Substitutions in a nanobody designed against a DUF2281 protein

The target is a DUF2281 domain-containing protein from Actinomycetes.

Target sequence: MTAQRQTWLVSLDLPIEAPTPAEAVAQFWDYLRELGPDELPAFVSPVEDELAMQAYVGGEQHDLDPEDDD

Starting nanobody sequence: EVQLVESGGGLVQPGGSLTLSCAASGSIVDLIYMAWYRQAPGKKRELVAGILLGGRVNYMDSVKGRFTISRDNAKNSVYLQMNSLRAEDTAVYYCAAIGIDLGGNPRHYDYWGQGTLVTVSS

Backbone model:
Amino acid sequence: MTAQRQTWLVSLDLPIEAPTPAEAVAQFWDYLRELGPDELPAFVSPVEDELAMQAYVGGEQHDLDPEDDD
Amino acid sequence: EVQLVESGGGLVQPGGSLTLSCAASGSIVDLIYMAWYRQAPGKKRELVAGILLGGRVNYMDSVKGRFTISRDNAKNSVYLQMNSLRAEDTAVYYCAAIGIDLGGNPRHYDYWGQGTLVTVSS
């Protein structure tokens, strides 16, 4: 009774202004701790198909809809 | 406020090429993801292509190899090069983006453009 597992590439890009790369990385971790999954969009794809990337917010697929009024 | 403005739509013959452009203007948050969606009459809206701030891209299967997404981060602009166009590519194309504000009240925002019509017809 073994569930099939799949490998996903999960990424998050934050445009952080800082005097050095090390300080940018420190701020990156501070934002991750402060904001969490409800505010930070993560981007997910199968590791073997990066071109199938999808955005996730709050644990759900985040569909950008140009005609959505909300 | 950020506004997305598309341009470059028009009439084109099957097999032809067209370049769509989308520029972000107004109050500036960082646009971490920019994308093109399309919707043909009577059909569901679909994601065509997207691109992250760092340059990673995604495409729907039917446009791979024919369409290329790119962005110019200095201009907050995204482009869609459409080659080998087919009748089924006829749709209104919408620019969309996810912005993130890392200021005093950090949050994400979604932005949408008004759309630009692409018609592929003999």

All structures and binding outcomes here are computed predictions, with no affinity measurements behind them.

1. The starting nanobody is the first parent, and it receives V57T and H108Y. Binder V57 only grazes the target, while H108 rests on target P41 and hydrogen-bonds to the backbone of target E39. Predicted binding is essentially unchanged, and the parent stays. Y108 lies against target E39, P41 and V57 without that hydrogen bond, perhaps an even trade of polar contact for packing. T57 remains peripheral.

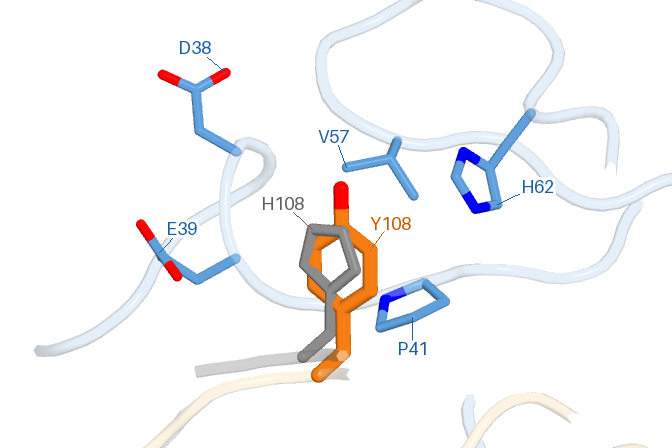
H108Y, with the old side chain in gray, the new one in orange, and target D38, E39, P41, V57 and H62 in blue. Only one of the repeated predictions is pictured each time, with dashes for its possible hydrogen bonds; the description keeps to bonds found in a majority of the models.

2. This candidate carries L53V and A97F. Binder L53 leans on target P15, and A97 scarcely reaches target L64. The pair is expected neither to help nor to hurt, so it is not kept. The shorter V53 meets target D13 instead of P15, and F97 adds no firm contact despite its size. The interface appears to be rearranged with little net effect.

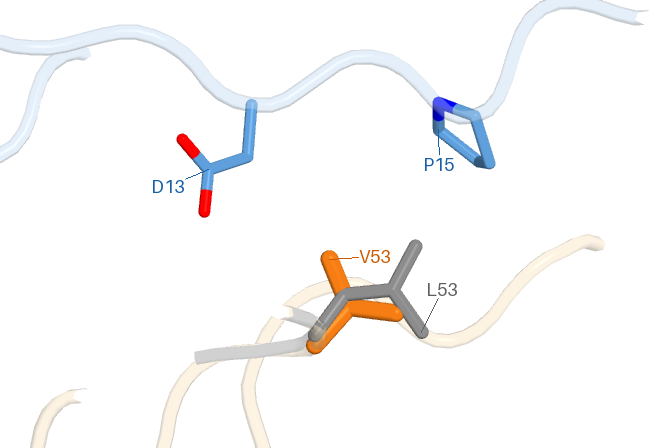
L53V beside target D13 and P15.

3. P106N and H108R both alter the binder's CDR3 loop, where P106 touches target L35 and H108 meets target E39 and P41. The result is a predicted gain, and this candidate becomes the parent. N106 keeps the L35 contact and hydrogen-bonds to target E34. R108 lies along target E39 and V57, bonding to E39 through its own backbone. A hydrogen-bond donor and a positive charge plausibly suit these glutamates, although their contributions cannot be separated.

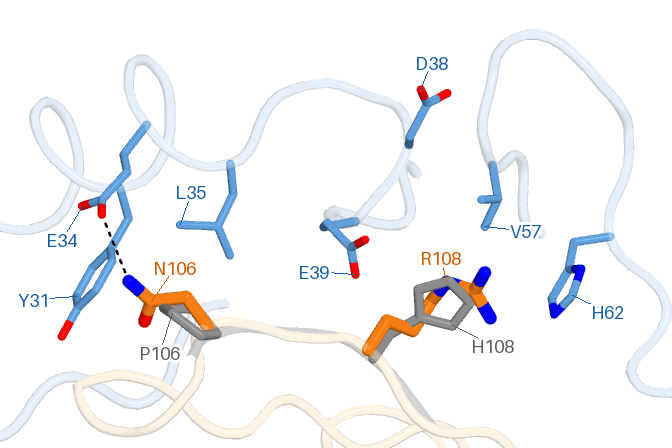
H108R and P106N with target Y31, E34, L35, E39 and V57.

4. L52M is paired with L102G. In the parent, L52 sits on target F43 and M53, and L102 covers target L14, P15 and Y31. A large predicted loss follows, and the parent is retained. M52 extends to target L12 and D13, but G102 hardly reaches Y31, and binder G103 loses its backbone hydrogen bond to that tyrosine. Glycine probably uncovers a hydrophobic patch and loosens the loop.

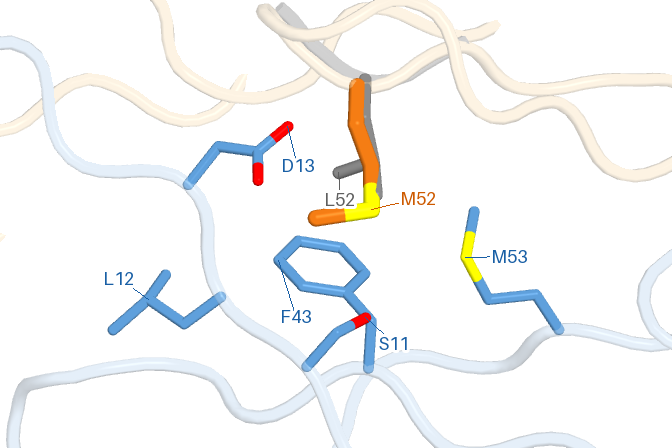
L52M among target S11, L12, D13, F43 and M53.

5. L52M now comes with N106L. Binder L52 touches target F43 and M53, while N106 touches target L35 and bonds to E34. The combination is predicted to improve binding and is carried forward. M52 again adds target L12 and D13, and the backbone of binder G54 bonds to D13. L106 gives up the hydrogen bond to lie across target Y31, E34 and L35, suggesting that this helix welcomes nonpolar cover. Since methionine is tolerated here, L102G is the likelier cause of the previous loss.

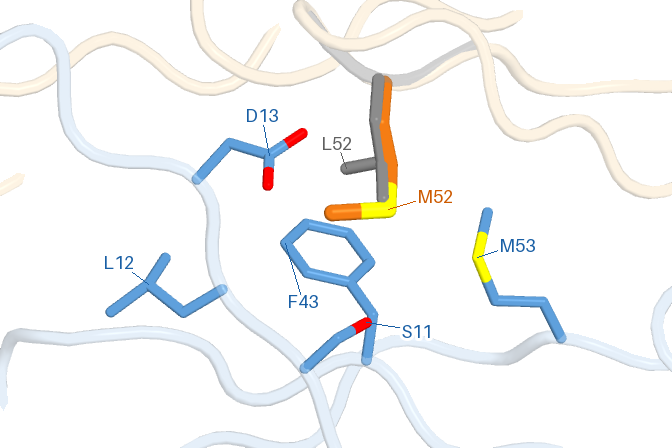
L52M in this candidate, with target L12, D13, F43 and M53.

6. The next substitutions are M52K and I100L. Binder M52 spans target L12, D13, F43 and M53, whereas I100 only brushes target E39, L40 and P41. Together they are expected to help, and both enter the parent. K52 forms a salt bridge with target D13 while still resting on F43 and M53, and L100 settles against target L40. Lysine's hydrocarbon stem and charged tip seem well matched to a nonpolar patch with an acidic edge, though L100 may share the credit.

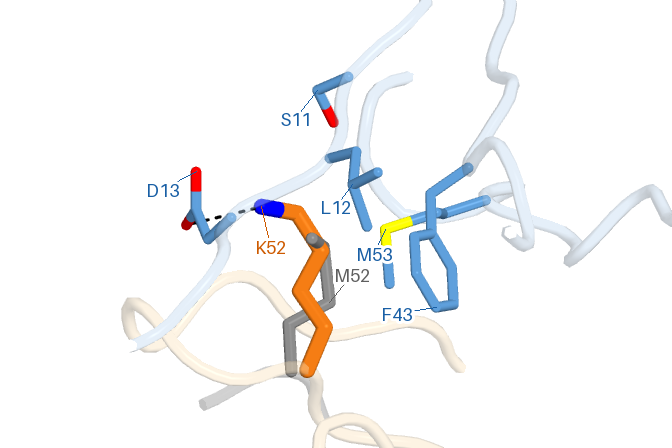
M52K near target S11, L12, D13, F43 and M53.

7. I98W and R107H are made together. Binder I98 contacts target P41 and L64, and R107 lies at the fringe of target L35 and E39. The candidate is predicted to impair binding severely and is set aside. W98 adds contacts with target F43, A55, H62 and D63, and H107 bonds to E39, but binder R108 loses its packing on E39 and its bond to H62. The bulky indole may crowd its neighbours, so touching more of the target need not mean fitting it better.

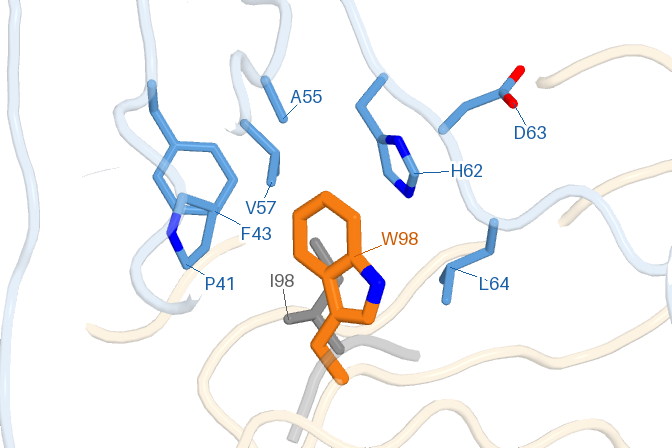
I98W with target P41, F43, A55, H62, D63 and L64.

8. This candidate combines K52L with R108Y. The parent's K52 pairs with target D13, and its R108 lies on target E39 and V57 and hydrogen-bonds to H62. The predicted loss is large, so both basic residues stay. L52 keeps target F43 and M53 but cannot form the salt bridge, and Y108 packs broadly without bonding to H62. Removing two positive charges from the face that meets an acidic target is a likely cause.

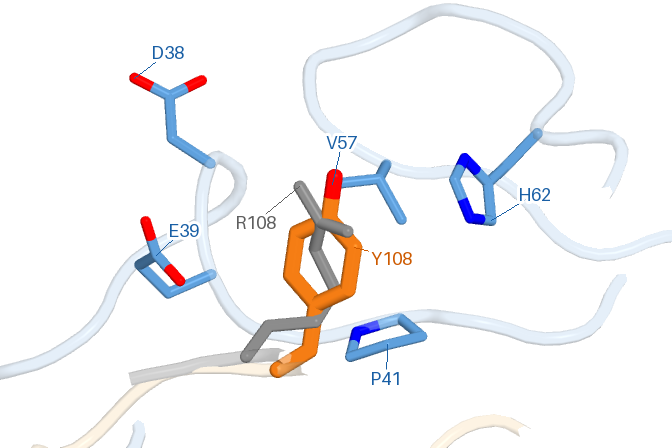
R108Y beside target D38, E39, P41, V57 and H62.

9. V57L is tried with D110G. Binder V57 is marginal to the interface, while D110 hydrogen-bonds to target H62 and touches L64. These changes are expected to hurt and are dropped. L57 is still marginal, and G110 makes no stable contact. Binder R108 also loses its bond to target H62, which suggests that the aspartate helps organize the polar contacts around this histidine.

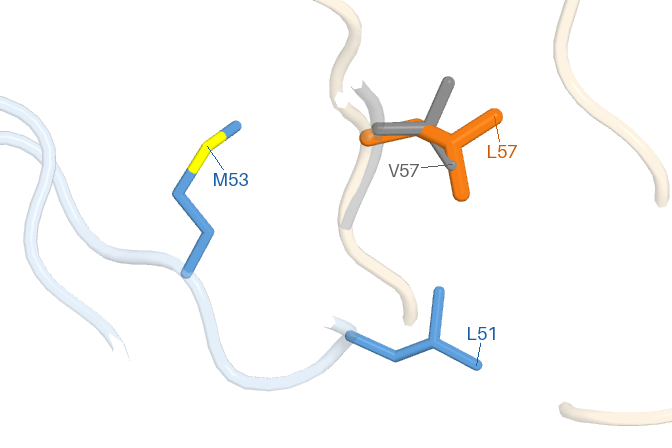
Binder V57L near target L51 and M53.

10. Y33D and N58F replace a binder tyrosine that rests on target F43 and L64 and an asparagine that touches target M53. The outcome is a large predicted loss, leaving the parent in place. The complex cannot be modelled with confidence, so no new contacts can be assigned. A carboxylate on a hydrophobic surface would be costly, but that explanation rests on general chemistry alone.

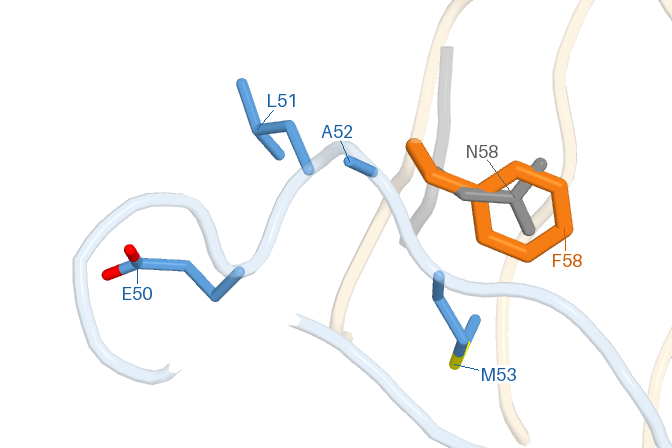
N58F with target E50, L51, A52 and M53.

11. Y33W accompanies R56I. Binder Y33 lies on target F43 and L64, and R56 on target M53. Binding is predicted to suffer greatly, and neither substitution is kept. W33 touches F43 and M53 but not L64, and I56 almost loses touch with M53. Binder A96 and I98 also come off target L64, and binder Y37 loses its bond to that residue's backbone. The larger ring may disturb the whole cluster around this leucine.

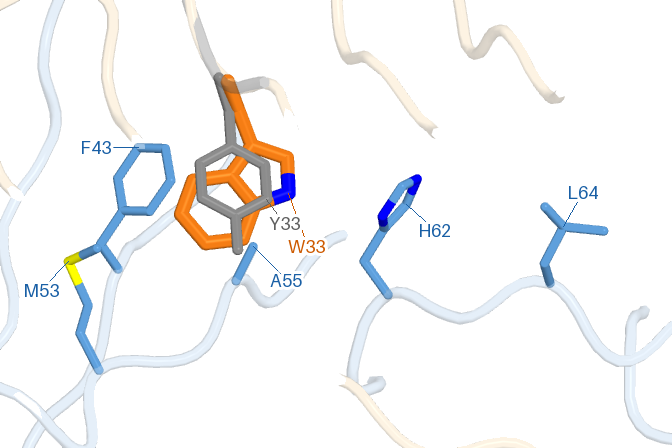
Y33W among target F43, M53, A55, H62 and L64.

12. In this candidate, Y33R joins L106Y. The parent's Y33 bridges target F43 and L64, and its L106 covers target Y31 and L35. The pair is expected to hurt badly, and the parent stands. R33 retains only F43, while Y106 keeps its helix contacts and adds target E34. Charge on a nonpolar patch is a plausible penalty, though the larger ring at binder position 106 may also contribute.

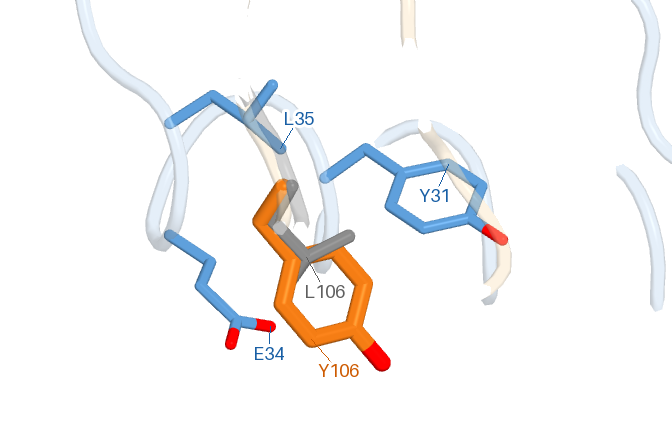
L106Y beside target Y31, E34 and L35.

13. N58Y and R108S come next. Binder N58 touches target M53, and R108 engages target E39, V57 and H62. A steep predicted loss rules the candidate out. Y58 adds target A52, and S108 hydrogen-bonds to E39 but no longer reaches V57 or H62. Binder L102 also slips off target P15. The new hydrogen bonds may not replace arginine's reach and charge, although the effect of Y58 is not isolated.

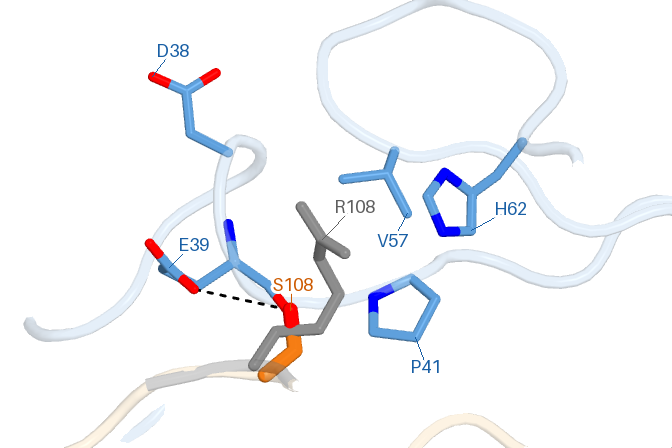
R108S with target D38, E39, P41, V57 and H62.

14. L53Y and L106F turn two binder leucines into aromatics, the first on target P15 and the second on target Y31 and L35. They are predicted to impair binding, so the leucines remain. Y53 still meets P15 and F106 adds target E34, but binder L102 loses its contact with P15. One or both rings may displace the CDR3 loop from its seat.

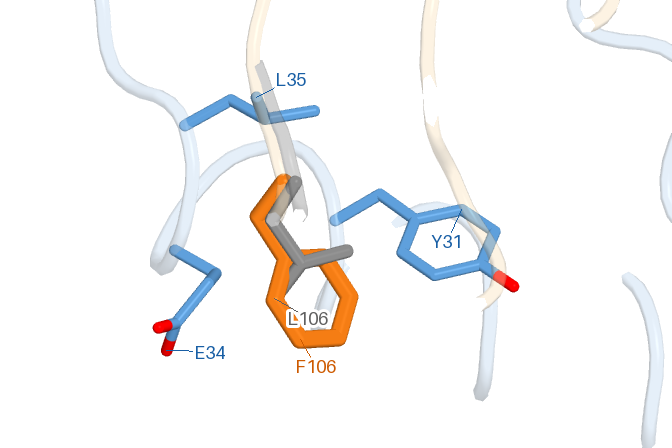
L106F near target Y31, E34 and L35.

15. R56H is combined with L106W. Binder R56 rests on target M53, and L106 on target Y31 and L35. This gives a predicted loss, and the parent is unchanged. H56 keeps M53 and bonds to the backbone of target E50, while W106 covers target Y31, E34 and L35. These contacts do not explain the result; lost positive charge and excess bulk are both possibilities.

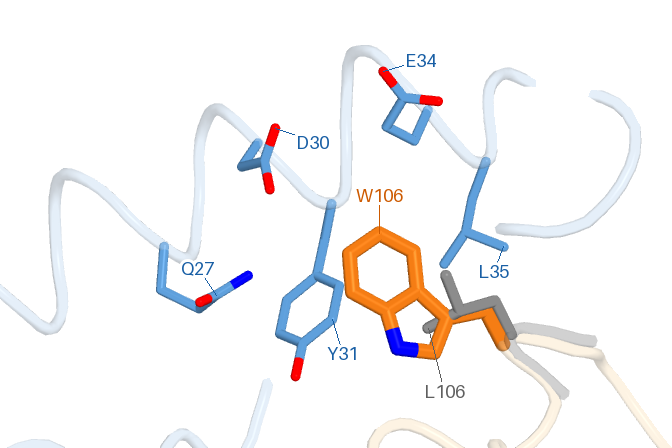
L106W with target Q27, D30, Y31, E34 and L35.

16. Y59R and L102F each change a binder residue that both packs and forms a backbone hydrogen bond. Y59 does both with target L51, while L102 lies on target P15 and Y31 and bonds to Y31. The candidate is expected to hurt binding greatly and is discarded. R59 makes only glancing contact with L51, F102 spreads onto target L35, and both backbone bonds disappear. Weakening these two anchors probably outweighs the added packing.

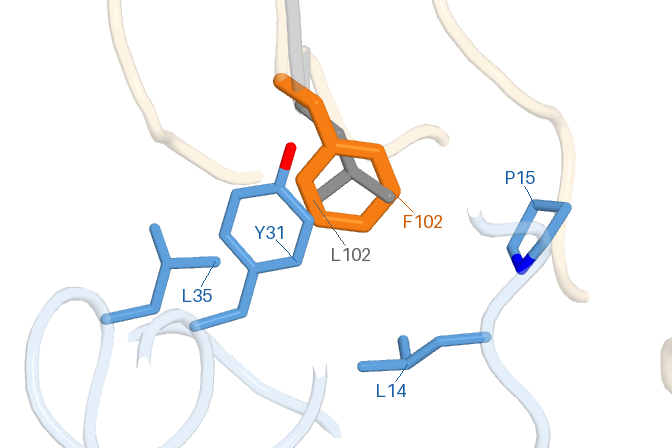
L102F among target L14, P15, Y31 and L35.

The best design overall is candidate 6, which differs from the start by L52K, I100L, P106L and H108R. It shows a large predicted gain over the starting nanobody, and its interface is modelled with confidence.

Final sequence: EVQLVESGGGLVQPGGSLTLSCAASGSIVDLIYMAWYRQAPGKKRELVAGIKLGGRVNYMDSVKGRFTISRDNAKNSVYLQMNSLRAEDTAVYYCAAIGLDLGGNLRRYDYWGQGTLVTVSS

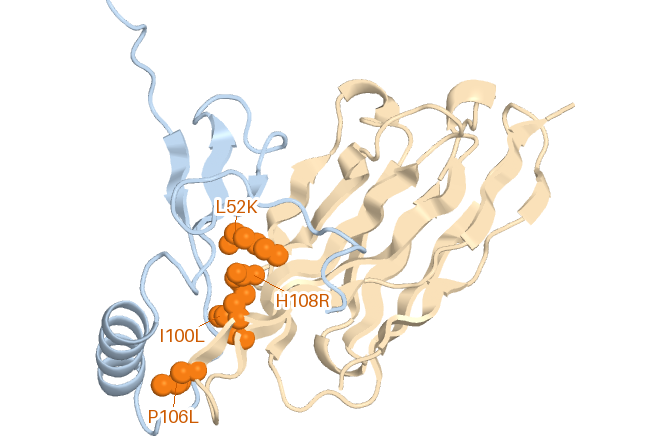
The whole final complex, with the target in pale blue, the binder in pale orange, and the side chains that differ from the start as orange spheres.

For this target, the predictions favor a closely fitted hydrophobic interface. Binder Y33, Y37, A96 and I98 gather around target L64, with Y33 also covering target F43. Leucines at binder positions 100, 102 and 106 cover target L40, P15, Y31 and L35, and binder Y59 holds target L51 through packing and backbone pairing.

Around these patches, they favor long, positive side chains facing acids: binder K52 at target D13 and binder R108 at target E39. Binder D110 joins R108 in bonding to target H62. Because the substitutions come in pairs, each single-position preference is an inference.

The predictions argue against replacing binder Y33, reducing L102 or D110 to glycine, removing the positive charges at 52 and 108, or placing large aromatics at 98, 102 or 106. Side chains that preserve their neighbours' contacts generally look more promising than those that merely touch more of the target.